A binder that lies across β-strands faces two chemical demands: it must cover exposed nonpolar side chains, and it must supply partners for the backbone groups it shields from water. The site considered here, on a protease inhibitor protein from Actinomycetes, poses both, with aromatic and aliphatic residues set among threonines and flanked by aspartates. The binder is a 72-residue miniprotein that presents two helices to this surface. All structures, and all judgements of whether binding rises, falls or holds, are computed rather than measured.

The target sequence is MHTLAKAATSLLTAGSAAVILSAGTAHATLTTPTATTFLGAFHLTRTGFAGDAGATDLACFTVQGGEQAPTVLGAGAVTDPDAACRELAVADGDPALLLVHPAWTTSDLVAPVTVTVSGSWGPADVSWSHTFLNSSQLAKYTGDVFGF

The starting binder sequence is DEIKEYRKFLEAAFKQYKEMQKEIDEERKFLKSSLDGKEEKTTFKEQKKKIFDDFNKNLQKRQKEFEKKLSA

A model of the two together, with the target as the first chain:
């Protein structure tokens, strides 16, 4: 079973990105953008069970091109900054509201991962920290946000 | 292609944002030593909103300049 491709195609969000609900499969061709709006920027950290740690910065933008529906793009050293920013946009920039994969089952292993978010979304400051039971739980809730 | 150039535009904008944040952080240190706590908090909230608004205005301006370069 091959999948998909980019199911991400359709689900930018219920809130800001119902845009990719169409049946079309060839998207994401953003021609010349006509509007770019800054959403926010975060400093992100992750400390794993064995003490492995990472940190990066992420900036998120809404981008409009031609008559295409607006989309969210990211910049930063996250592996997939577009996905991270789209997931944050669904949560309206509040990391405590992140639940990217509600249907995923997760491991019960105790291998805690601690993450932090600091920065701004819109004019508001954001400061958040959470320790997940393991990386499986982290991925269920936060998706691509801490994938660095 | 045009997407690759646009991503460079976004990365440059993010770099500029970080520089603006550094300037505000330096001003915050100065204000913290000069103001009482209530005035400091109100001033920083107003400054954060102004930075967000000013950056977005600058971003729209840079967007139009970017469009002209691609069309030329």
């Amino acid at each position: 079973m091959h999948t998909l491709a980019k199911a991400a195609t359709s689900l930018l969000t219920a809130g800001s990105a119902a845009v990719i609900l169409s049946a079309g499969t060839a998207h994401a061709t953003l021609t010349t953008p006509t509007a770019t709006t800054f959403l926010g920027a975060f400093h992100l950290t992750r400390t794993g069970f064995a003490g492995d740690a990472g940190a990066t910065d992420l900036a998120c933008f809404t981008v409009q091109g031609g008559e295409q529906a607006p989309t969210v793009l990211g910049a930063g050293a996250v592996t997939d900054p577009d996905a991270a920013c789209r997931e944050l946009a669904v949560a309206d920039g509040d990391p405590a509201l992140l639940l990217v994969h509600p249907a995923w089952t997760t491991s019960d292993l105790v291998a805690p991962v601690t993450v932090t978010v600091s920065g701004s979304w819109g004019p508001a400051d954001v400061s958040w920290s959470h320790t997940f039971l393991n990386s499986s739980q982290l991925a269920k809730y936060t998706g691509d946000v801490f994938g660095f | 292609d045009e997407i690759k150039e646009y991503r460079k535009f976004l990365e440059a904008a993010f770099k500029q944002y970080k520089e603006m944040q550094k300037e505000i952080d330096e001003e915050r240190k100065f204000l913290k030593s000069s103001l009482d706590g209530k005035e400091e908090k109100t001033t920083f909230k107003e400054q954060k909103k102004k930075i967000f608004d000013d950056f977005n205005k600058n971003l729209q301006k840079r967007q139009k300049e970017f469009e002209k370069k691609l069309s030329a």

Each variant is built on the best design so far and compared with it. Mutations always refer to the binder.

The combination of L10H, L59F and E67N is expected to lower affinity sharply. In the starting design, L10 on helix 1 rests on target F61 and L73, while on helix 2, L59 covers target T36, T37, F38 and F61, and E67 meets T34. The variant cannot be placed on the target with confidence. A polar imidazole in a nonpolar patch and a bulky ring in a leucine's space are both plausible causes, but their effects cannot be separated.

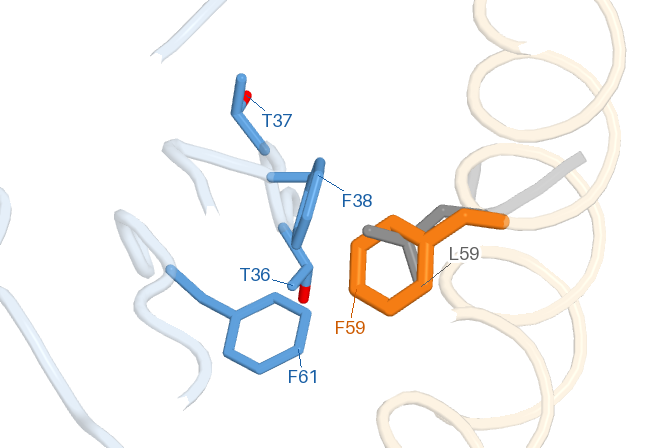
L59F near target T36, T37, F38 and F61, with the variant laid onto the earlier pose; in the close-ups, old side chains are gray, new ones orange and target residues blue. Each close-up shows one of several predicted models, with close polar atoms joined by dashes; the text follows the consensus of the predictions, so the two can differ.

Predicted binding deteriorates greatly after N56Y. The binder's N56 lies against target F38 and hydrogen-bonds to its backbone, whereas the tyrosine variant has no reliable pose. A short amide suits a close approach to a strand, and the much larger phenol probably cannot reproduce that geometry.

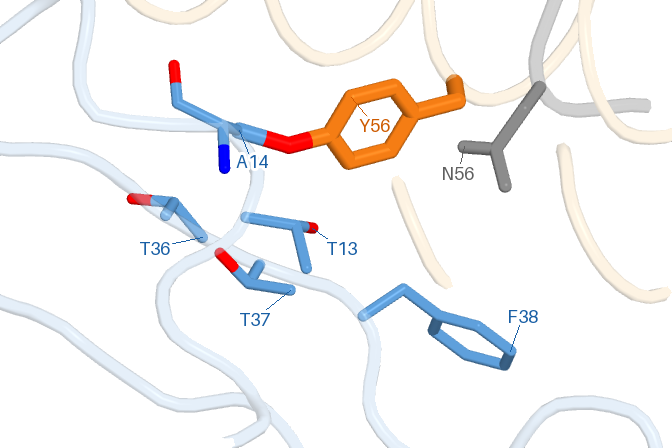
N56Y with target T13, A14, T36, T37 and F38.

For Y17K, N56V and Q63I together, the predicted outlook is strongly negative. The binder gives up a ring that contacts target F38 and A41, along with two amides: N56 bonds to the F38 backbone, and Q63 to the P33 backbone and to T36. No dependable complex emerges. Valine and isoleucine side chains cannot make these hydrogen bonds, although no single mutation can be blamed.

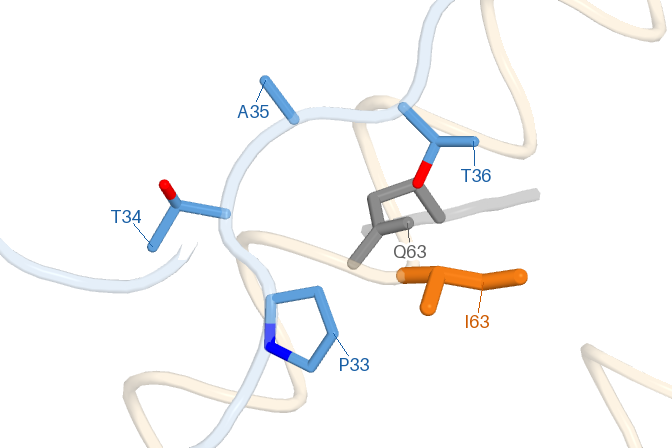
Q63I near target P33, T34, A35 and T36, with the variant laid onto the earlier pose.

Set against the starting design, the I3E variant is predicted to bind better, and it becomes the best design so far. Neither residue at this early position in helix 1 touches the target steadily. Elsewhere, binder R7 gains a hydrogen bond to the target G74 backbone and binder A13 meets F61, while binder F14 loses A41. Glutamate is generally favorable near a helix N-terminus, so the benefit may be indirect.

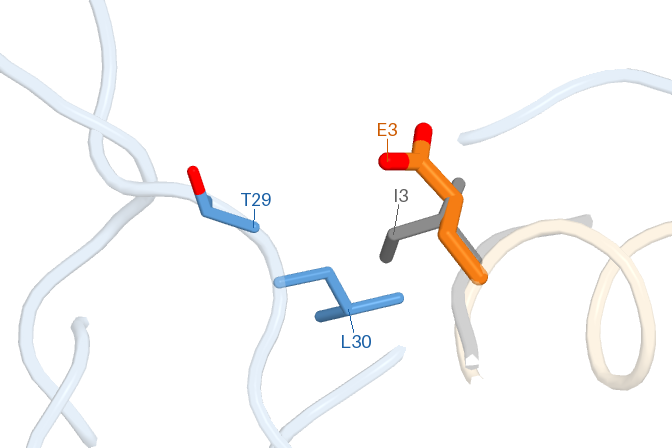
I3E with target T29 and L30.

With Y17W, the binder likely ranks above the best design so far, and the mutation is kept. Tyrosine contacts target F38 and A41; tryptophan contacts only F38, while binder F14 regains A41. The broader indole may cover the exposed phenyl ring of F38 more effectively.

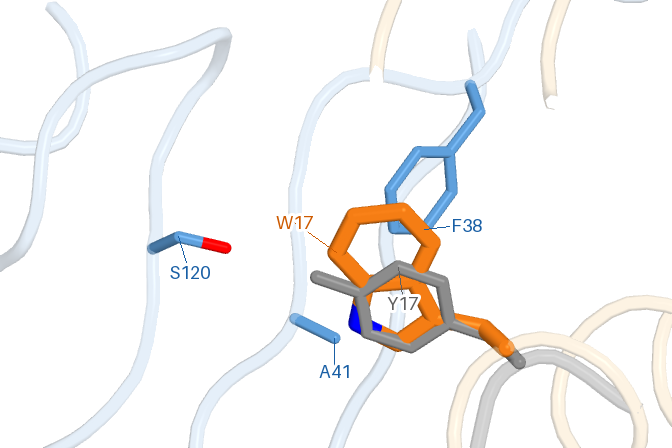
Y17W with target F38, A41 and S120.

W17I is expected to weaken binding severely. Isoleucine still touches target F38 and also reaches F61. Around it, the binder gains contacts with target G76, F38 and S120 but loses others with A41 and P123. These exchanges do not readily explain so large a drop, though a small branched side chain may be a poor substitute for the indole's flat face.

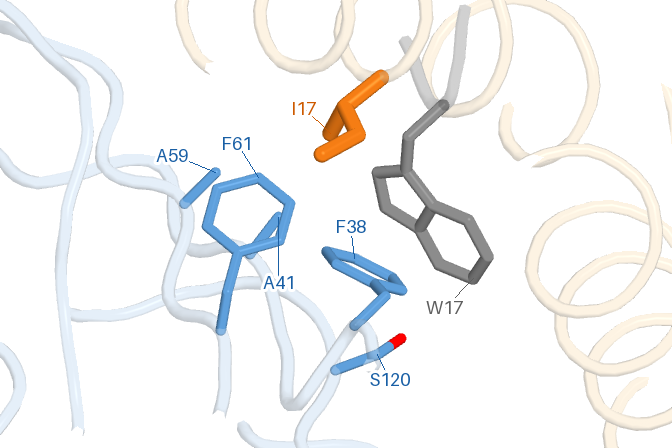
W17I with target F38, A41, A59, F61 and S120.

Modelled binding remains comparable after Q63N. Glutamine hydrogen-bonds to target T36 and the P33 backbone. The shorter asparagine preserves both bonds, adds one to the T34 backbone and stays against A35. Either amide appears to serve, and Q63 is retained at this stage.

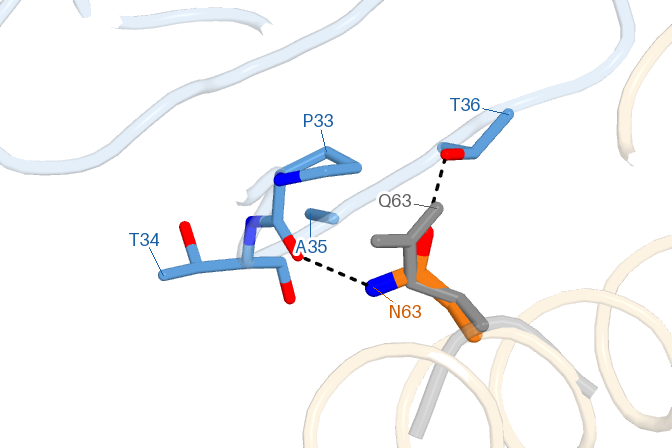
Q63N with target P33, T34, A35 and T36.

The outlook for R7H is likely negative. The binder's arginine forms a salt bridge with target D82 and a hydrogen bond to the G74 backbone, but histidine only grazes these residues. Being shorter and mostly uncharged at neutral pH, it presumably lacks both the reach and the charge required.

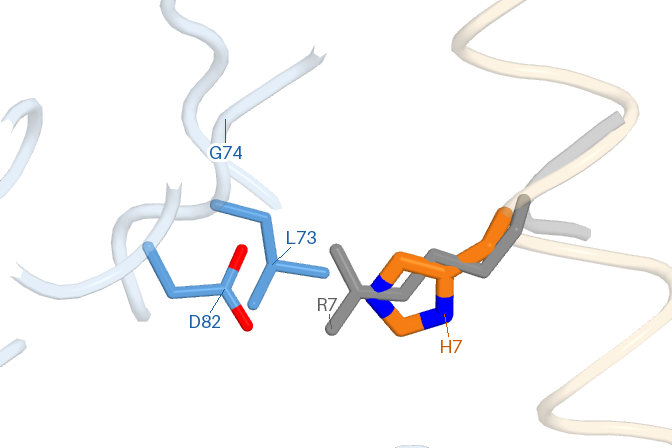
R7H with target L73, G74 and D82.

The Y6F variant is indistinguishable from the best design so far in predicted binding, and is not adopted. Phenylalanine keeps the contacts with target P33, V63 and L73 but loses the hydrogen bond to T36. This suggests that the ring's nonpolar packing matters more than its hydroxyl.

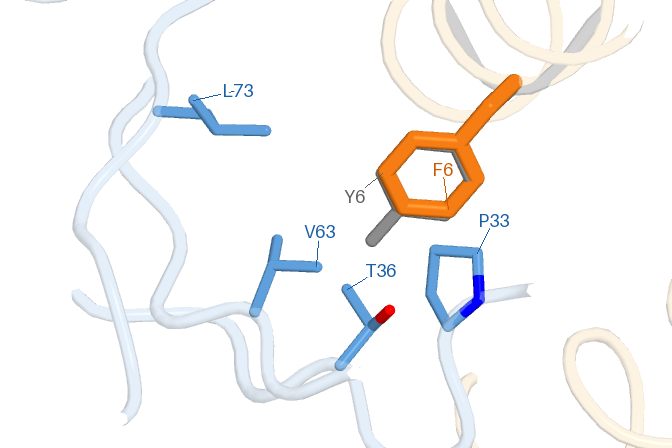
Y6F with target P33, T36, V63 and L73.

With K49N, the binder likely ranks alongside the best design so far. The lysine on helix 2 leans on P123 in a target loop, which asparagine scarcely reaches. That contact seems dispensable, but its removal offers no advantage and K49 stays.

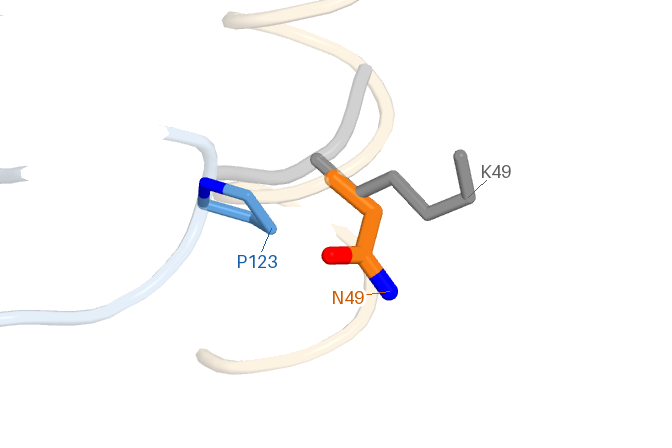
K49N with target P123.

W17F is expected to reduce affinity substantially. Phenylalanine touches target F38 and A41, as the original tyrosine does, so the contacts alone do not account for the loss. Aromatic character is evidently insufficient. Tryptophan and tyrosine are both larger and both carry a polar group, and either property might matter.

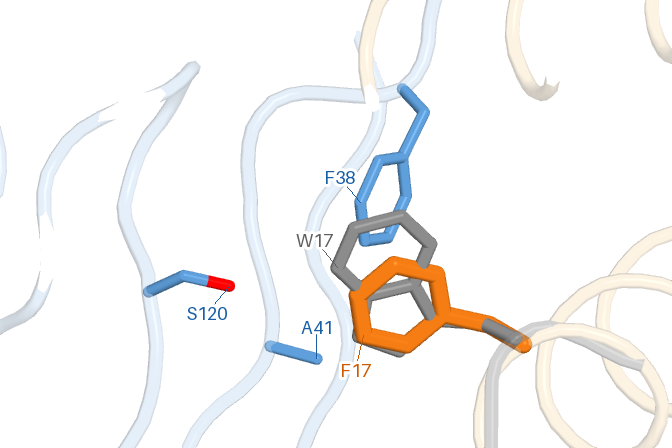
W17F with target F38, A41 and S120.

After Q63H, computed binding is about the same, and the mutation is set aside. Histidine keeps the hydrogen bonds to target T36 and the P33 backbone, adds one to the A35 backbone, and lies along the whole stretch from P33 to T36. The extra contacts bring no evident gain, so the position appears to accept several hydrogen-bonding shapes.

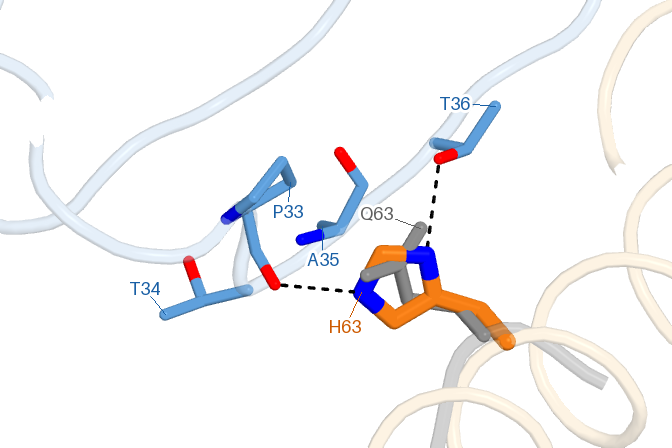
Q63H with target P33, T34, A35 and T36.

The outlook for E2D is likely neutral. The binder's glutamate only brushes target T29, T31 and T32, and aspartate brushes T32 alone. Shortening a peripheral side chain while preserving its charge changes little, and E2 remains.

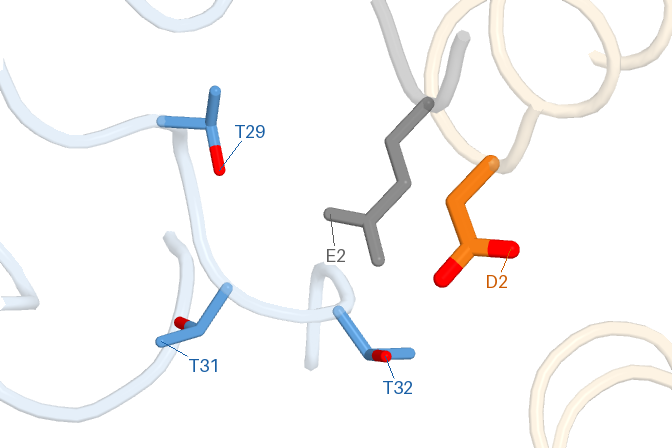
E2D with target T29, T31 and T32.

Compared with the best design so far, the A13M variant is predicted to bind equally well. Alanine sits against target F61, whereas the longer methionine hardly meets it, and binder F9 loses contact with target T36. The added nonpolar bulk seems to find no useful surface, so alanine is kept.

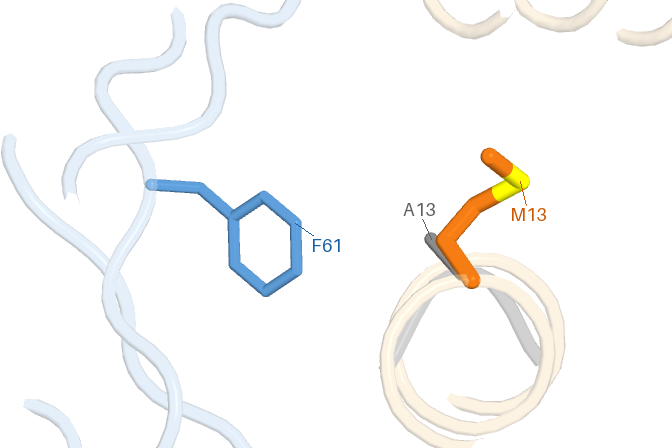
A13M with target F61.

With E67S, the binder probably ranks level with the best design so far. Glutamate, near the end of helix 2, now makes only glancing contact with target T32, P33 and T34. Serine forms a hydrogen bond to the P33 backbone, but at this edge such a bond may merely replace one to water. The mutation is not carried forward.

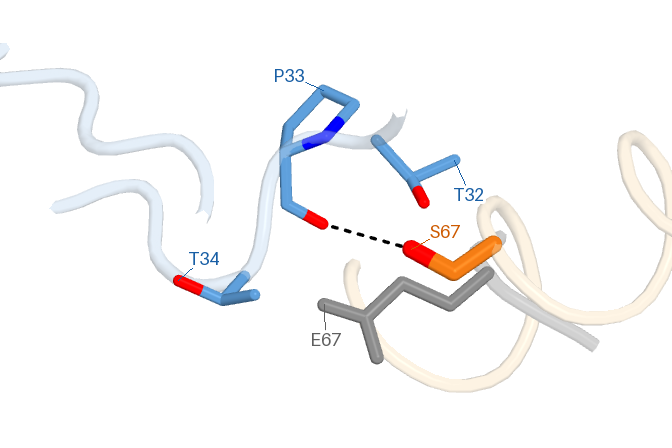
E67S with target T32, P33 and T34.

Together, Y6T, A13Y and E67L are expected to lower affinity drastically. They remove the ring that covers target P33, V63 and L73, put a large ring where alanine meets target F61, and make the helix 2 edge nonpolar. No pose can be assigned with confidence. A cavity at binder position 6 or crowding at 13 could be responsible, but the variant isolates neither.

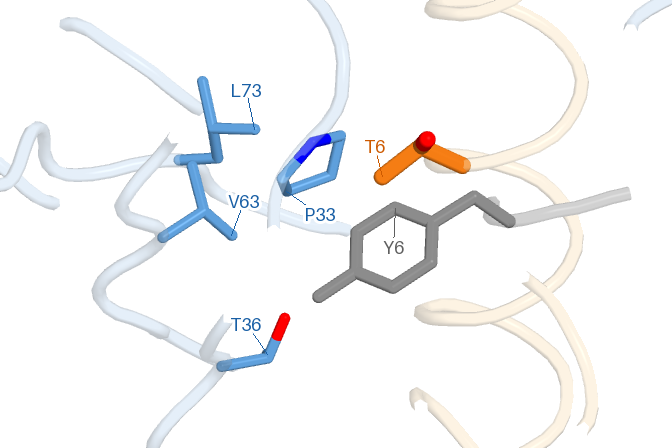
Y6T with target P33, T36, V63 and L73.

Predicted binding holds steady after E11Q. The binder's glutamate rests on target A75, and glutamine makes only slight contact there. Neither the charge nor this packing seems essential, and E11 is left in place.

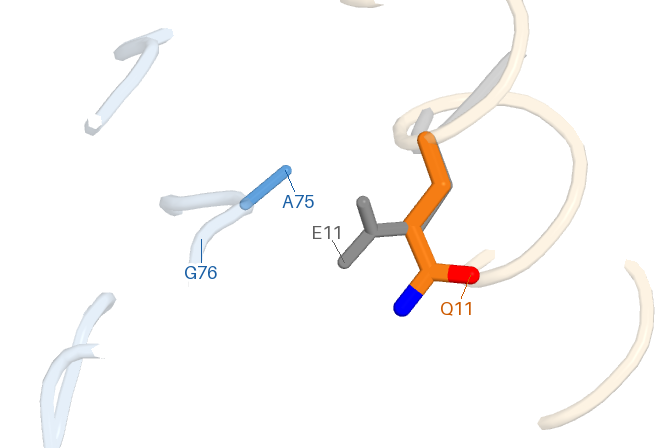
E11Q with target A75 and G76.

For E67M, the binding outlook is likely positive, and the variant becomes the best design so far. Where glutamate skims the surface, methionine settles on target T32 and P33. Its flexible nonpolar chain plausibly suits the threonine methyl and proline ring better than glutamate or serine does. Farther along helix 2, binder K48 also gains a hydrogen bond to target S120 and packing against S120 and P123, which may contribute.

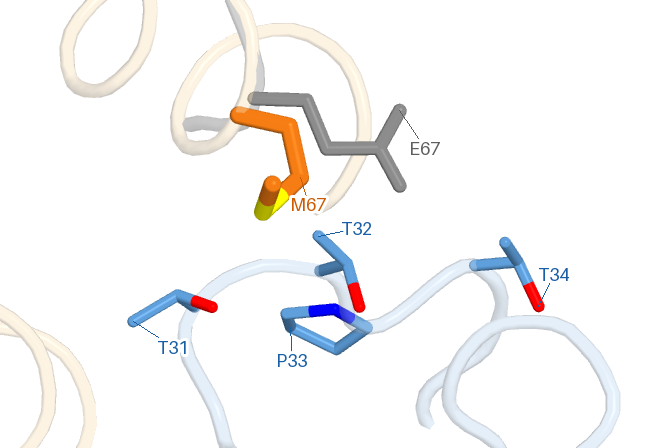
E67M with target T31, T32, P33 and T34.

The variant combining F44H, K48M and Q63N is predicted to be superior to the best design so far, and all three mutations are kept. Binder F44 has no stable target contact, but histidine there hydrogen-bonds to target D125. M48 stays against target P123 while giving up the lysine's salt bridge with D125 and its interactions with S120. N63 keeps the bond to the target P33 backbone and restores one to T36, which Q63 lacks in the preceding design. Binder E11 and K49 lose their packing on target A75 and P123, respectively. Q63N alone is neutral in an earlier background, which hints at a role for the other two, but the gain can be assigned only to the set.

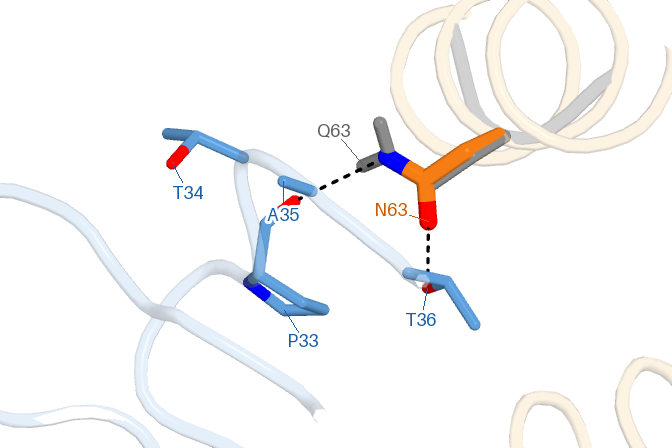
Q63N near target P33, T34, A35 and T36, with the old binder laid onto the new pose.

The best design overall carries I3E, Y17W, F44H, K48M, Q63N and E67M. It is predicted to bind far better than the starting design, with a confidently modelled interface.

Its sequence is DEEKEYRKFLEAAFKQWKEMQKEIDEERKFLKSSLDGKEEKTTHKEQMKKIFDDFNKNLQKRNKEFMKKLSA

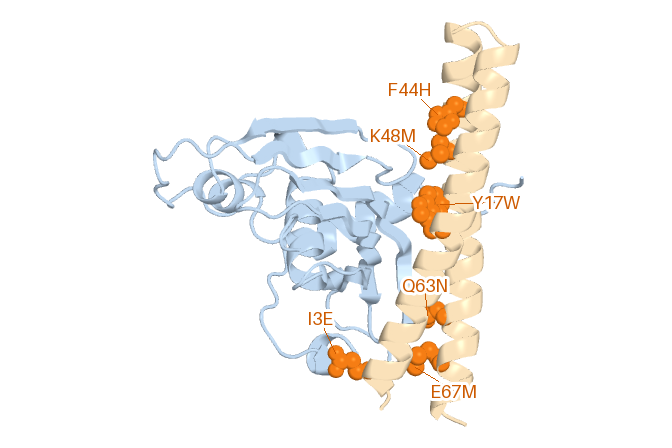
The whole final complex, with the target pale blue, the binder pale orange and side chains that differ from the start as orange spheres.

The predictions favor a binder that covers the target's nonpolar strand surface, centered on F38, F61 and L73. In the model, binder L10, F14, W17, F52, F55 and L59 provide this cover, although only position 17 among them is varied on its own, and there tryptophan is clearly preferred. A ring at binder position 6, either tyrosine or phenylalanine, extends the packing to target P33 and V63, and methionine at 67 adds to it at T32 and P33.

Around this core, the predictions favor polar groups matched to specific partners: asparagine at binder position 56 for the target F38 backbone, arginine at 7 for D82 and G74, and an amide or histidine at 63 for P33 and T36. Target D125 is met by binder H44 and R28, with M48 on nearby P123, though their separate contributions are unknown. Away from the interface, glutamate is preferred to isoleucine at binder position 3, while positions 2, 11, 13 and 49 tolerate the single substitutions tried. The changes to avoid are isoleucine or phenylalanine at 17, tyrosine at 56 and histidine at 7, along with combinations that alter several core packing or hydrogen-bonding residues at once.